# Fitting a minibinder to a helical antidote protein

A tyrosine stands at one end of this binding site, offering both an aromatic face and a hydroxyl group. It belongs to our target, a putative addiction module antidote protein from Pseudomonadota.

Target sequence: MSQIQDFPVRAESAEARTLNDILDRTQDDAAQIILALGALAKNYGMSRLARETGLSRESLYKSLSGTRSPEFATILKILSALDLDLVVRDKPISAR

Starting binder, 71 residues: PTEESRAKLEELYDLLKNPNPADIKAAKKLLKEIKKDPGFSKEETKFLSKFLTGFIEFIEDLQELEKKANQ

Here is the predicted structure of the unmutated complex.
């Protein structure tokens, strides 16, 4: 029987699972990722997110509309406020 | 997942490819269909429903902001 890696398995939040599923399926479409963040931001609370990121509500809506190209630093601020880390991993072998 | 459940996931991802406010009807329909589909686990239904609810409300907010800007 093959061995699974011994790294601890962390329970994923619904937010992280959703973003990771989208990233697994996208073909480098930033608008899809940005709109997914918009959905998560709305569930989190746009006013709360604005306070925690230091961005205005207007800036959040513009940045997450899918019709803009926000700075990557802005995306990192939003992820951090949602208590999410950005990590890099290899593509799954089954996707070949 | 069943073939029917997989098709609903593909529809969800297609909604994100076209960030058009006209997709709200499709998203609301998909939300209802996911809640009824026994091919999703209780946990899958929970997170998909939460995500789609946020998506619908975010797009509605964008539509409302544009509507007010046009008055």
């Amino acid at each position: 029987m093959s061995q699974i890696q011994d790294f601890p398995v962390r329970a994923e939040s619904a937010e992280a699972r959703t973003l990771n599923d989208i990233l697994d399926r996208t073909q480098d479409d930033a608008a899809q990722i940005i709109l997914a963040l918009g959905a998560l931001a709305k569930n989190y609370g746009m006013s709360r997110l604005a306070r925690e990121t230091g961005l205005s509500r207007e800036s959040l809506y513009k940045s997450l509309s899918g019709t803009r190209s926000p700075e990557f630093a802005t995306i990192l601020k939003i992820l951090s406020a949602l208590d999410l880390d950005l990590v890099v991993r290899d593509k799954p072998i089954s996707a070949r | 997942p069943t073939e029917e459940s997989r098709a609903k996931l593909e529809e969800l991802y297609d909604l994100l490819k076209n960030p058009n406010p006209a997709d709200i009807k499709a998203a609301k329909k998909l939300l209802k269909e996911i809640k009824k589909d026994p091919g999703f686990s209780k946990e899958e239904t929970k997170f998909l429903s939460k995500f789609l609810t946020g998506f619908i409300e975010f797009i509605e907010d964008l539509q409302e902001l544009e509507k007010k800007a046009n008055q």

All structures and binding effects here are computed estimates that still await experimental confirmation.

That tyrosine is the target's Tyr61. The binder's third helix runs from there past the target's Lys42 and Ala39 toward Ala14, while its first helix faces the target's Ile22, Arg25 and Gln32. Each candidate carries one or more swaps in the binder and is compared with the parent sequence, the best design so far.

## 1. K50Q/F58Y/D61E

In the third helix, Lys50 pairs with target Glu15, Phe58 lies against target Gly38, Lys42, Tyr61 and Leu64, and Asp61 bonds to target Lys42 and Tyr61. The candidate is far inferior by the score.

Tyr58 adds hydrogen bonds to the target backbone, but the Glu15 salt bridge and the hydrogen bond to Tyr61 disappear. Binder Leu62 also leaves Tyr61. Crowding is plausible, though no one swap can be blamed.

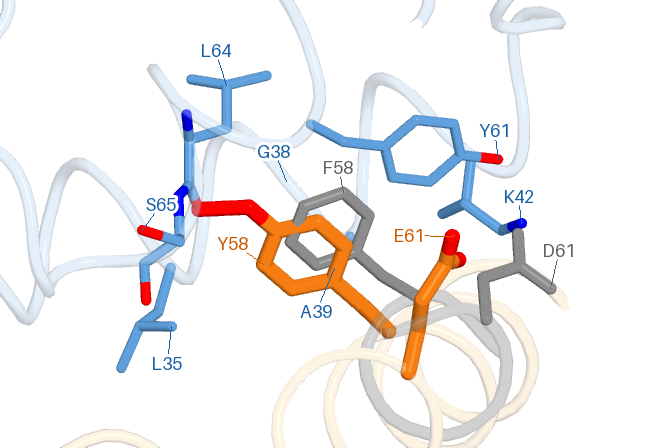
F58Y and D61E near target Lys42, Tyr61 and Leu64, with old side chains gray, new ones orange and target residues blue. Only one of the repeated predictions is pictured each time, with dashes for its possible hydrogen bonds; the text counts only contacts that most of the models share.

## 2. Y13R/L52Y/F55L

Tyr13, in the first helix, rests on target Ile22 and Arg25. In the third, Leu52 has no steady partner and Phe55 grazes target Ala39. By the score this candidate is superior, and it becomes the parent sequence.

Leu55 settles against target Leu35 and Ala39, while Arg13 only brushes Arg25 and Tyr52 makes no lasting contact. Leucine may fit this nonpolar patch better, but its effect is not isolated.

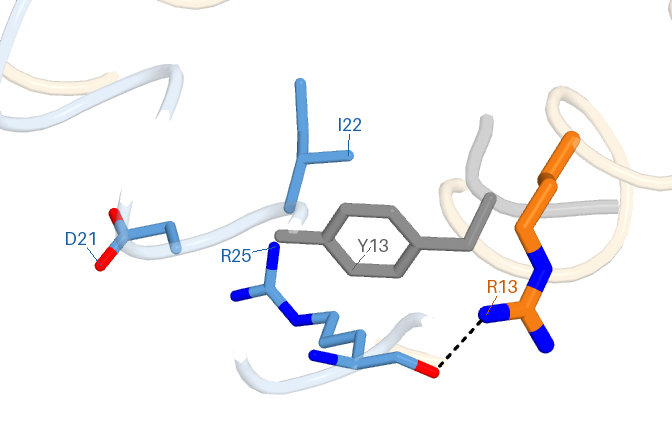
Y13R beside target Asp21, Ile22 and Arg25.

## 3. F47E/G54V/L65M

Along the third helix, Phe47 grazes target Thr18, Gly54 sits near target Ala39, Lys42 and Asn43, and Leu65 leans on target Tyr61. The result is inferior by the score.

Glu47 forms a salt bridge with target Arg17, Met65 stays on Tyr61, and Val54 presses on all three neighbors. However, binder Lys50 loses Asn43 and Glu57 loses Lys42, suggesting that valine wedges the helices apart.

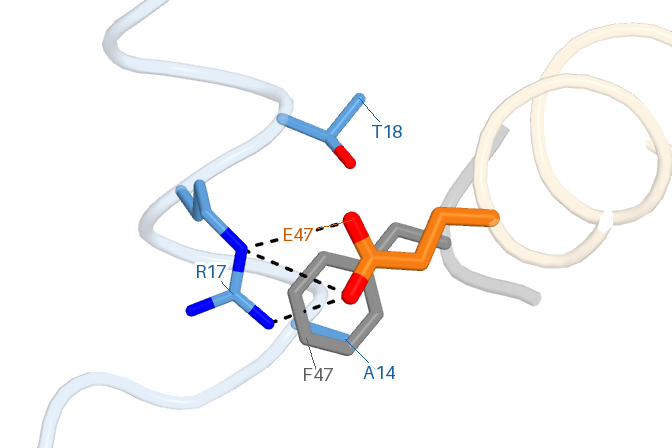
F47E near target Ala14, Arg17 and Thr18.

## 4. E3P

Glu3, near the start of the first helix, has no steady target contact. The score is essentially unchanged, so the parent sequence stays.

Pro3 makes none either. A helix's first turn often tolerates proline because it needs no backbone NH donor there.

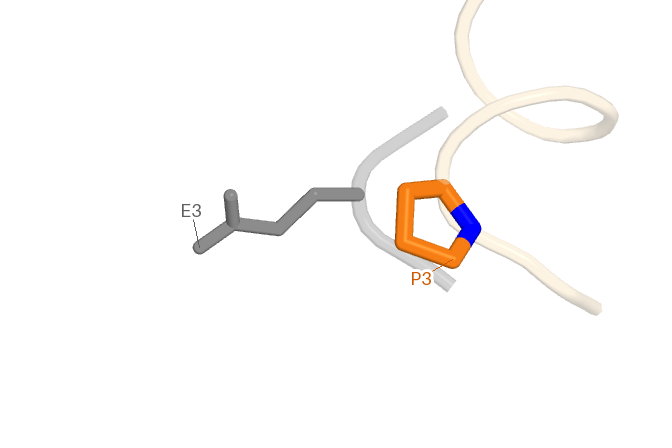
E3P, with no target residue close enough to be drawn.

## 5. L65M

Leu65, which leans on target Tyr61, now changes alone. The candidate is level with its parent by the score.

Met65 covers the same ring, so either nonpolar chain appears adequate. This points toward the other two swaps as the trouble in candidate 3.

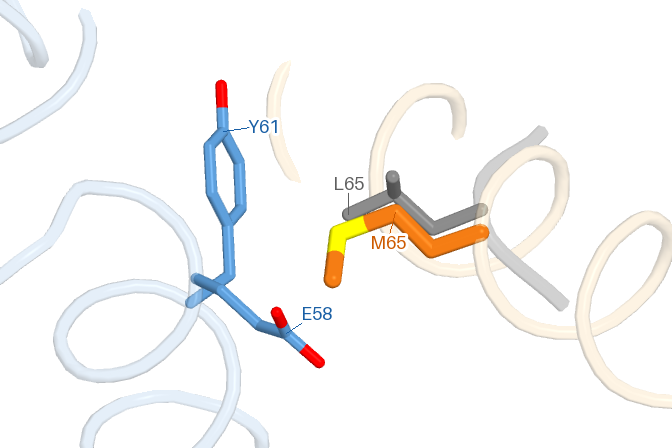
L65M beside target Glu58 and Tyr61.

## 6. F58W

Phe58 occupies a pocket formed by target Leu35, Gly38, Lys42, Met46, Tyr61 and Leu64. This single swap is far inferior by the score.

Trp58 donates a hydrogen bond to the Leu64 backbone but loses Leu35, and binder Leu62 comes off Tyr61, as it did with Tyr58. The double ring is probably too bulky.

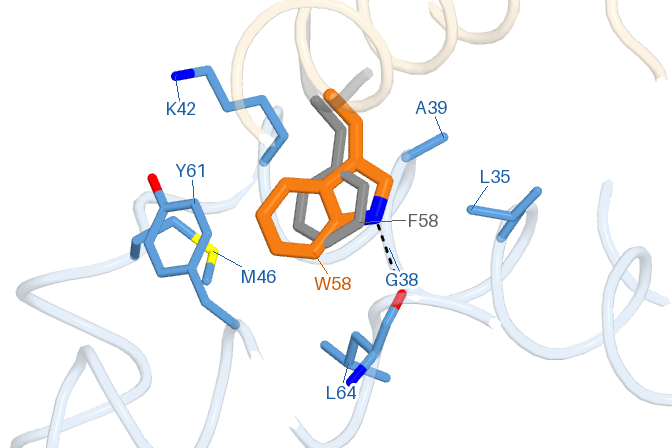
F58W among target Leu35, Gly38, Lys42, Met46, Tyr61 and Leu64.

## 7. R13D/K17I/K50G

Arg13 and Lys17 lightly touch target Arg25 and Gln32, respectively, and Lys50 lies against target Asn43. The score marks this candidate as inferior.

Asp13 gains a salt bridge to Arg25, and Ile17 remains peripheral. Gly50 keeps the backbone hydrogen bond to Asn43 but loses the packing. That loss, with glycine's tendency to loosen helices, may outweigh the new charge pair.

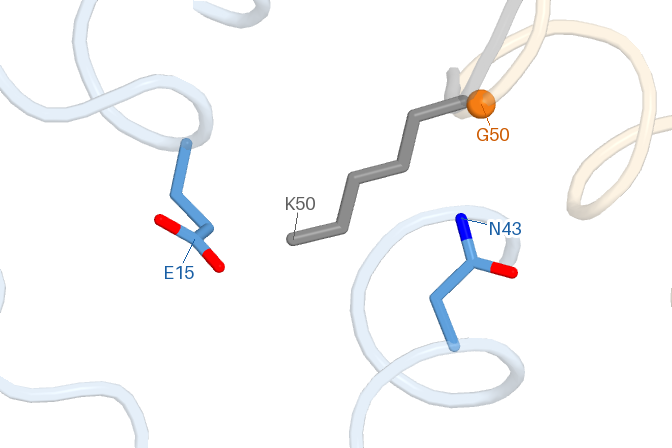
K50G near target Glu15 and Asn43.

## 8. E10D/K17A/P19Q

Glu10 just reaches target Arg25, Lys17 skims target Gln32, and Pro19, in a loop, has no steady partner. This combination is superior by the score and is carried forward.

Asp10 forms a salt bridge with Arg25, Gln19 hydrogen-bonds to the backbone of target Ser65, and Ala17 lightly meets target Gln32 and Leu35. The two polar links could secure opposite ends of the site, though the credit cannot be divided.

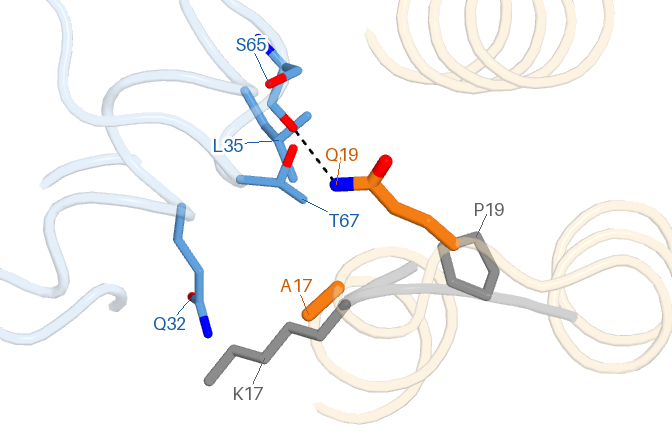
P19Q and K17A near target Gln32, Leu35, Ser65 and Thr67, with the old binder laid onto the new pose.

## 9. E44M

Glu44, early in the third helix, makes glancing contact with target Thr18. Candidate and parent score about equally.

Met44 is just as marginal, so its nonpolar chain probably finds little to bury.

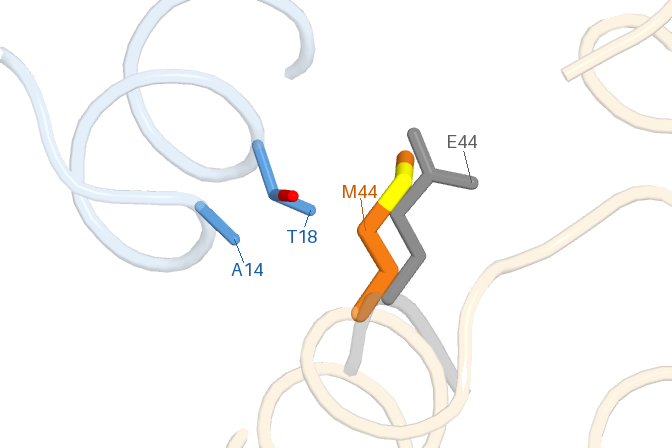
E44M near target Ala14 and Thr18.

## 10. E44Q

The same Glu44, at the edge of target Thr18, becomes its neutral amide. The score hardly moves.

Gln44 also only skims Thr18. With acid, amide and methionine performing alike, charge seems unimportant here.

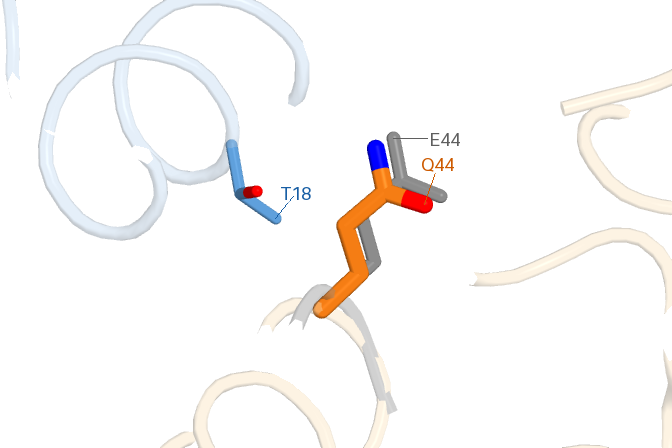
E44Q beside target Thr18.

## 11. E43F/F58L/D61M

Glu43 brushes target Ala14, Phe58 fills its pocket, and Asp61 bonds to target Lys42 and Tyr61. By the score, the candidate is far inferior.

No reliable binding arrangement is predicted, so new contacts cannot be read. Methionine cannot replace aspartate's salt bridge, and leucine lacks a flat ring; either could contribute, as could Phe43.

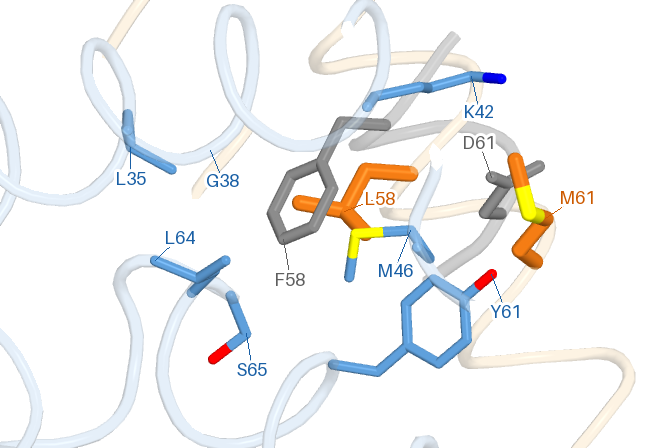
F58L and D61M with target Gly38, Lys42, Tyr61 and Leu64.

## 12. F58H

Phe58, in the pocket beside target Gly38 and Tyr61, changes alone again. The two designs are comparable by the score, and phenylalanine stays.

His58 gives up target Leu35 and Met46 but hydrogen-bonds to the Leu64 backbone. Tryptophan made that bond too, so ring size is the likelier distinction between them.

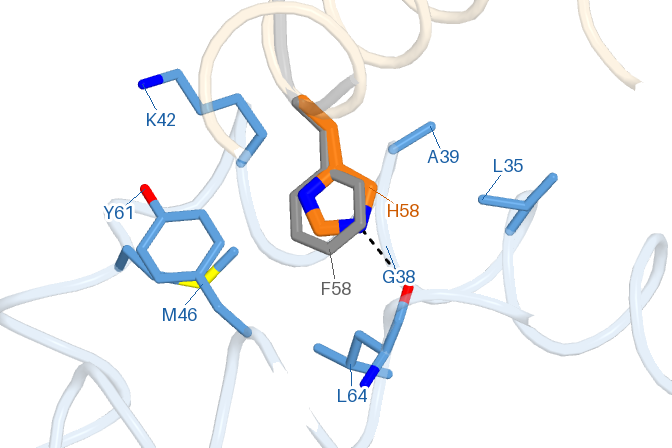
F58H among target Gly38, Lys42, Tyr61 and Leu64.

## 13. D10N/F51A/D61G

Asp10 pairs with target Arg25, and Asp61 with target Lys42. Between them, Phe51 covers target Leu19, Ile22, Ala36, Ala39 and Leu40. The outcome is far inferior by the score.

The prediction gives no trustworthy complex. Removing two charges and a central hydrophobic ring together probably leaves too little to position the binder.

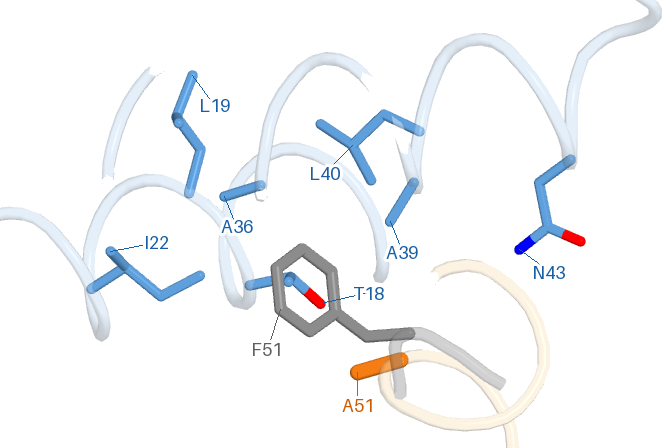
F51A facing target Leu19, Ile22, Ala36, Ala39 and Leu40.

## 14. K50R

Lys50 lies against target Asn43 and shares a backbone hydrogen bond with it. The score shows no real difference, and the parent sequence stands.

Arg50 preserves both interactions, presumably because it offers a similarly long stem.

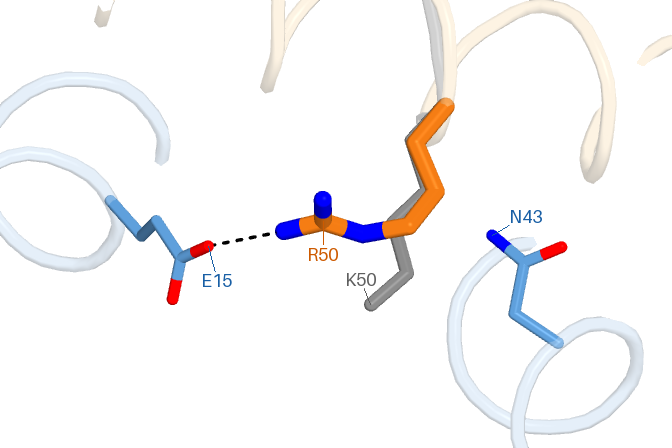
K50R near target Glu15 and Asn43.

## 15. R13I/L48F/L62K

Arg13 touches target Gln32 and bonds to the Arg25 backbone. Leu48 rests on target Thr18 and Ile22, and Leu62 on target Tyr61 and Ser65. By the score this is a tie, so none is kept.

Ile13 meets Ile22 and Gln32, and binder Asp14 gains bonds to Arg25 and Gln32. Meanwhile Phe48 scarcely reaches Thr18, and Lys62 keeps only Ser65. Gains and losses may cancel.

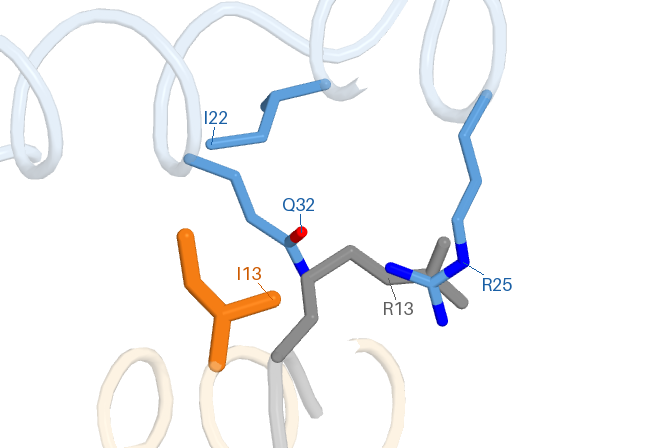
R13I near target Ile22, Arg25 and Gln32.

## 16. D14E

In the parent sequence, Asp14 of the first helix has no steady target contact. The longer acid is superior by the score and joins the parent sequence.

Glu14 merely grazes target Gln32, which explains little. Binder Arg13 now lies on target Ile22 and makes a backbone hydrogen bond with Gln32. Glutamate favors helices more than aspartate does, so the benefit may be indirect.

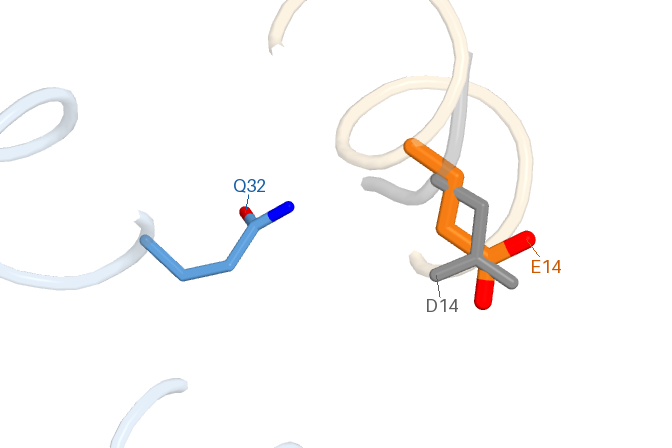
D14E beside target Gln32.

## 17. E57D

Glu57, in the third helix, rests against target Lys42. Shortening it leaves the score about where it was, and glutamate stays.

Asp57 keeps that contact, suggesting that either length serves.

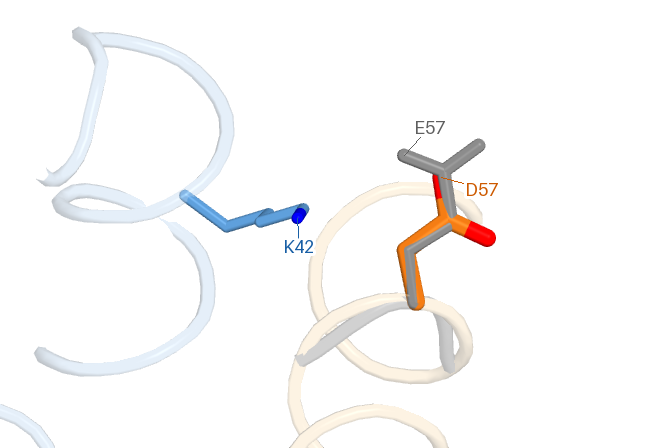
E57D beside target Lys42.

## 18. E3K/R6T/L62Q

Glu3 by now forms a salt bridge with target Arg25, and Arg6 lies against that residue despite their like charges. Leu62 touches target Tyr61 and Ser65. This candidate proves far inferior by the score.

Lys3 loses the bridge and Thr6 hardly reaches Arg25, while Gln62 keeps both neighbors. Reversing a charge near Arg25 is a plausible cause, although a polar residue against Tyr61 may also cost something.

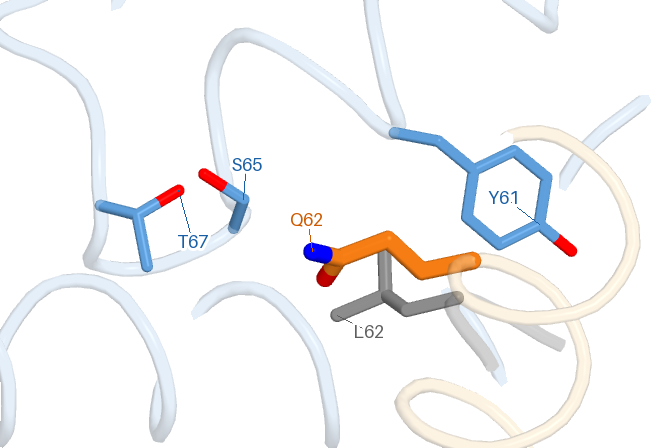
L62Q near target Tyr61, Ser65 and Thr67.

## What the target wants

The best design is candidate 16, carrying E10D/Y13R/D14E/K17A/P19Q/L52Y/F55L. It is far superior to the start by the score, and its interface is predicted with confidence.

Final sequence: PTEESRAKLDELRELLANQNPADIKAAKKLLKEIKKDPGFSKEETKFLSKFYTGLIEFIEDLQELEKKANQ

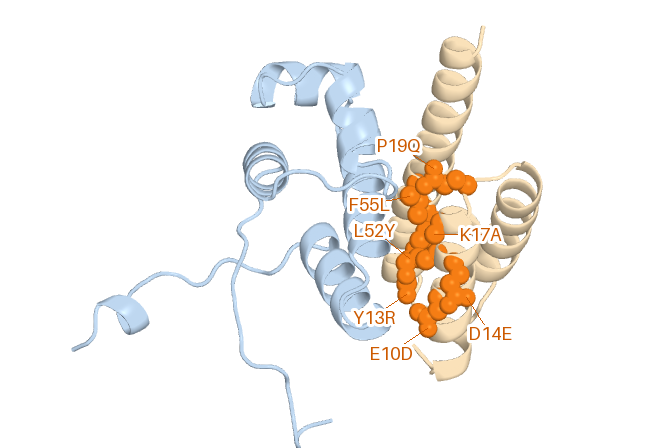
The final complex, with the target pale blue, the binder pale orange and side chains that differ from the start as orange spheres.

The predictions favor a nonpolar core along the binder's third helix. Phe51 covers target Ile22, Ala36, Ala39 and Leu40, flanked by binder Phe47 and Leu55. Position 58 suits a compact ring, phenylalanine or histidine. Leu62 and either leucine or methionine at 65 cover target Tyr61.

Around this core, the favored design places Asp61 against target Lys42 and Tyr61, Glu3 and Asp10 near target Arg25, and Gln19 by the backbone of target Ser65. Binder position 14 prefers glutamate to aspartate, position 50 accepts lysine or arginine, and position 44 is permissive.

The clearest thing to avoid is tryptophan at 58. With less certainty, since these swaps came in groups, the predictions also discourage tyrosine at 58, added bulk at 54, glycine at 50, and removing Phe51 or the acids facing target Arg25 and Lys42. An extra polar bond is no guarantee of better predicted binding when packing is lost alongside it.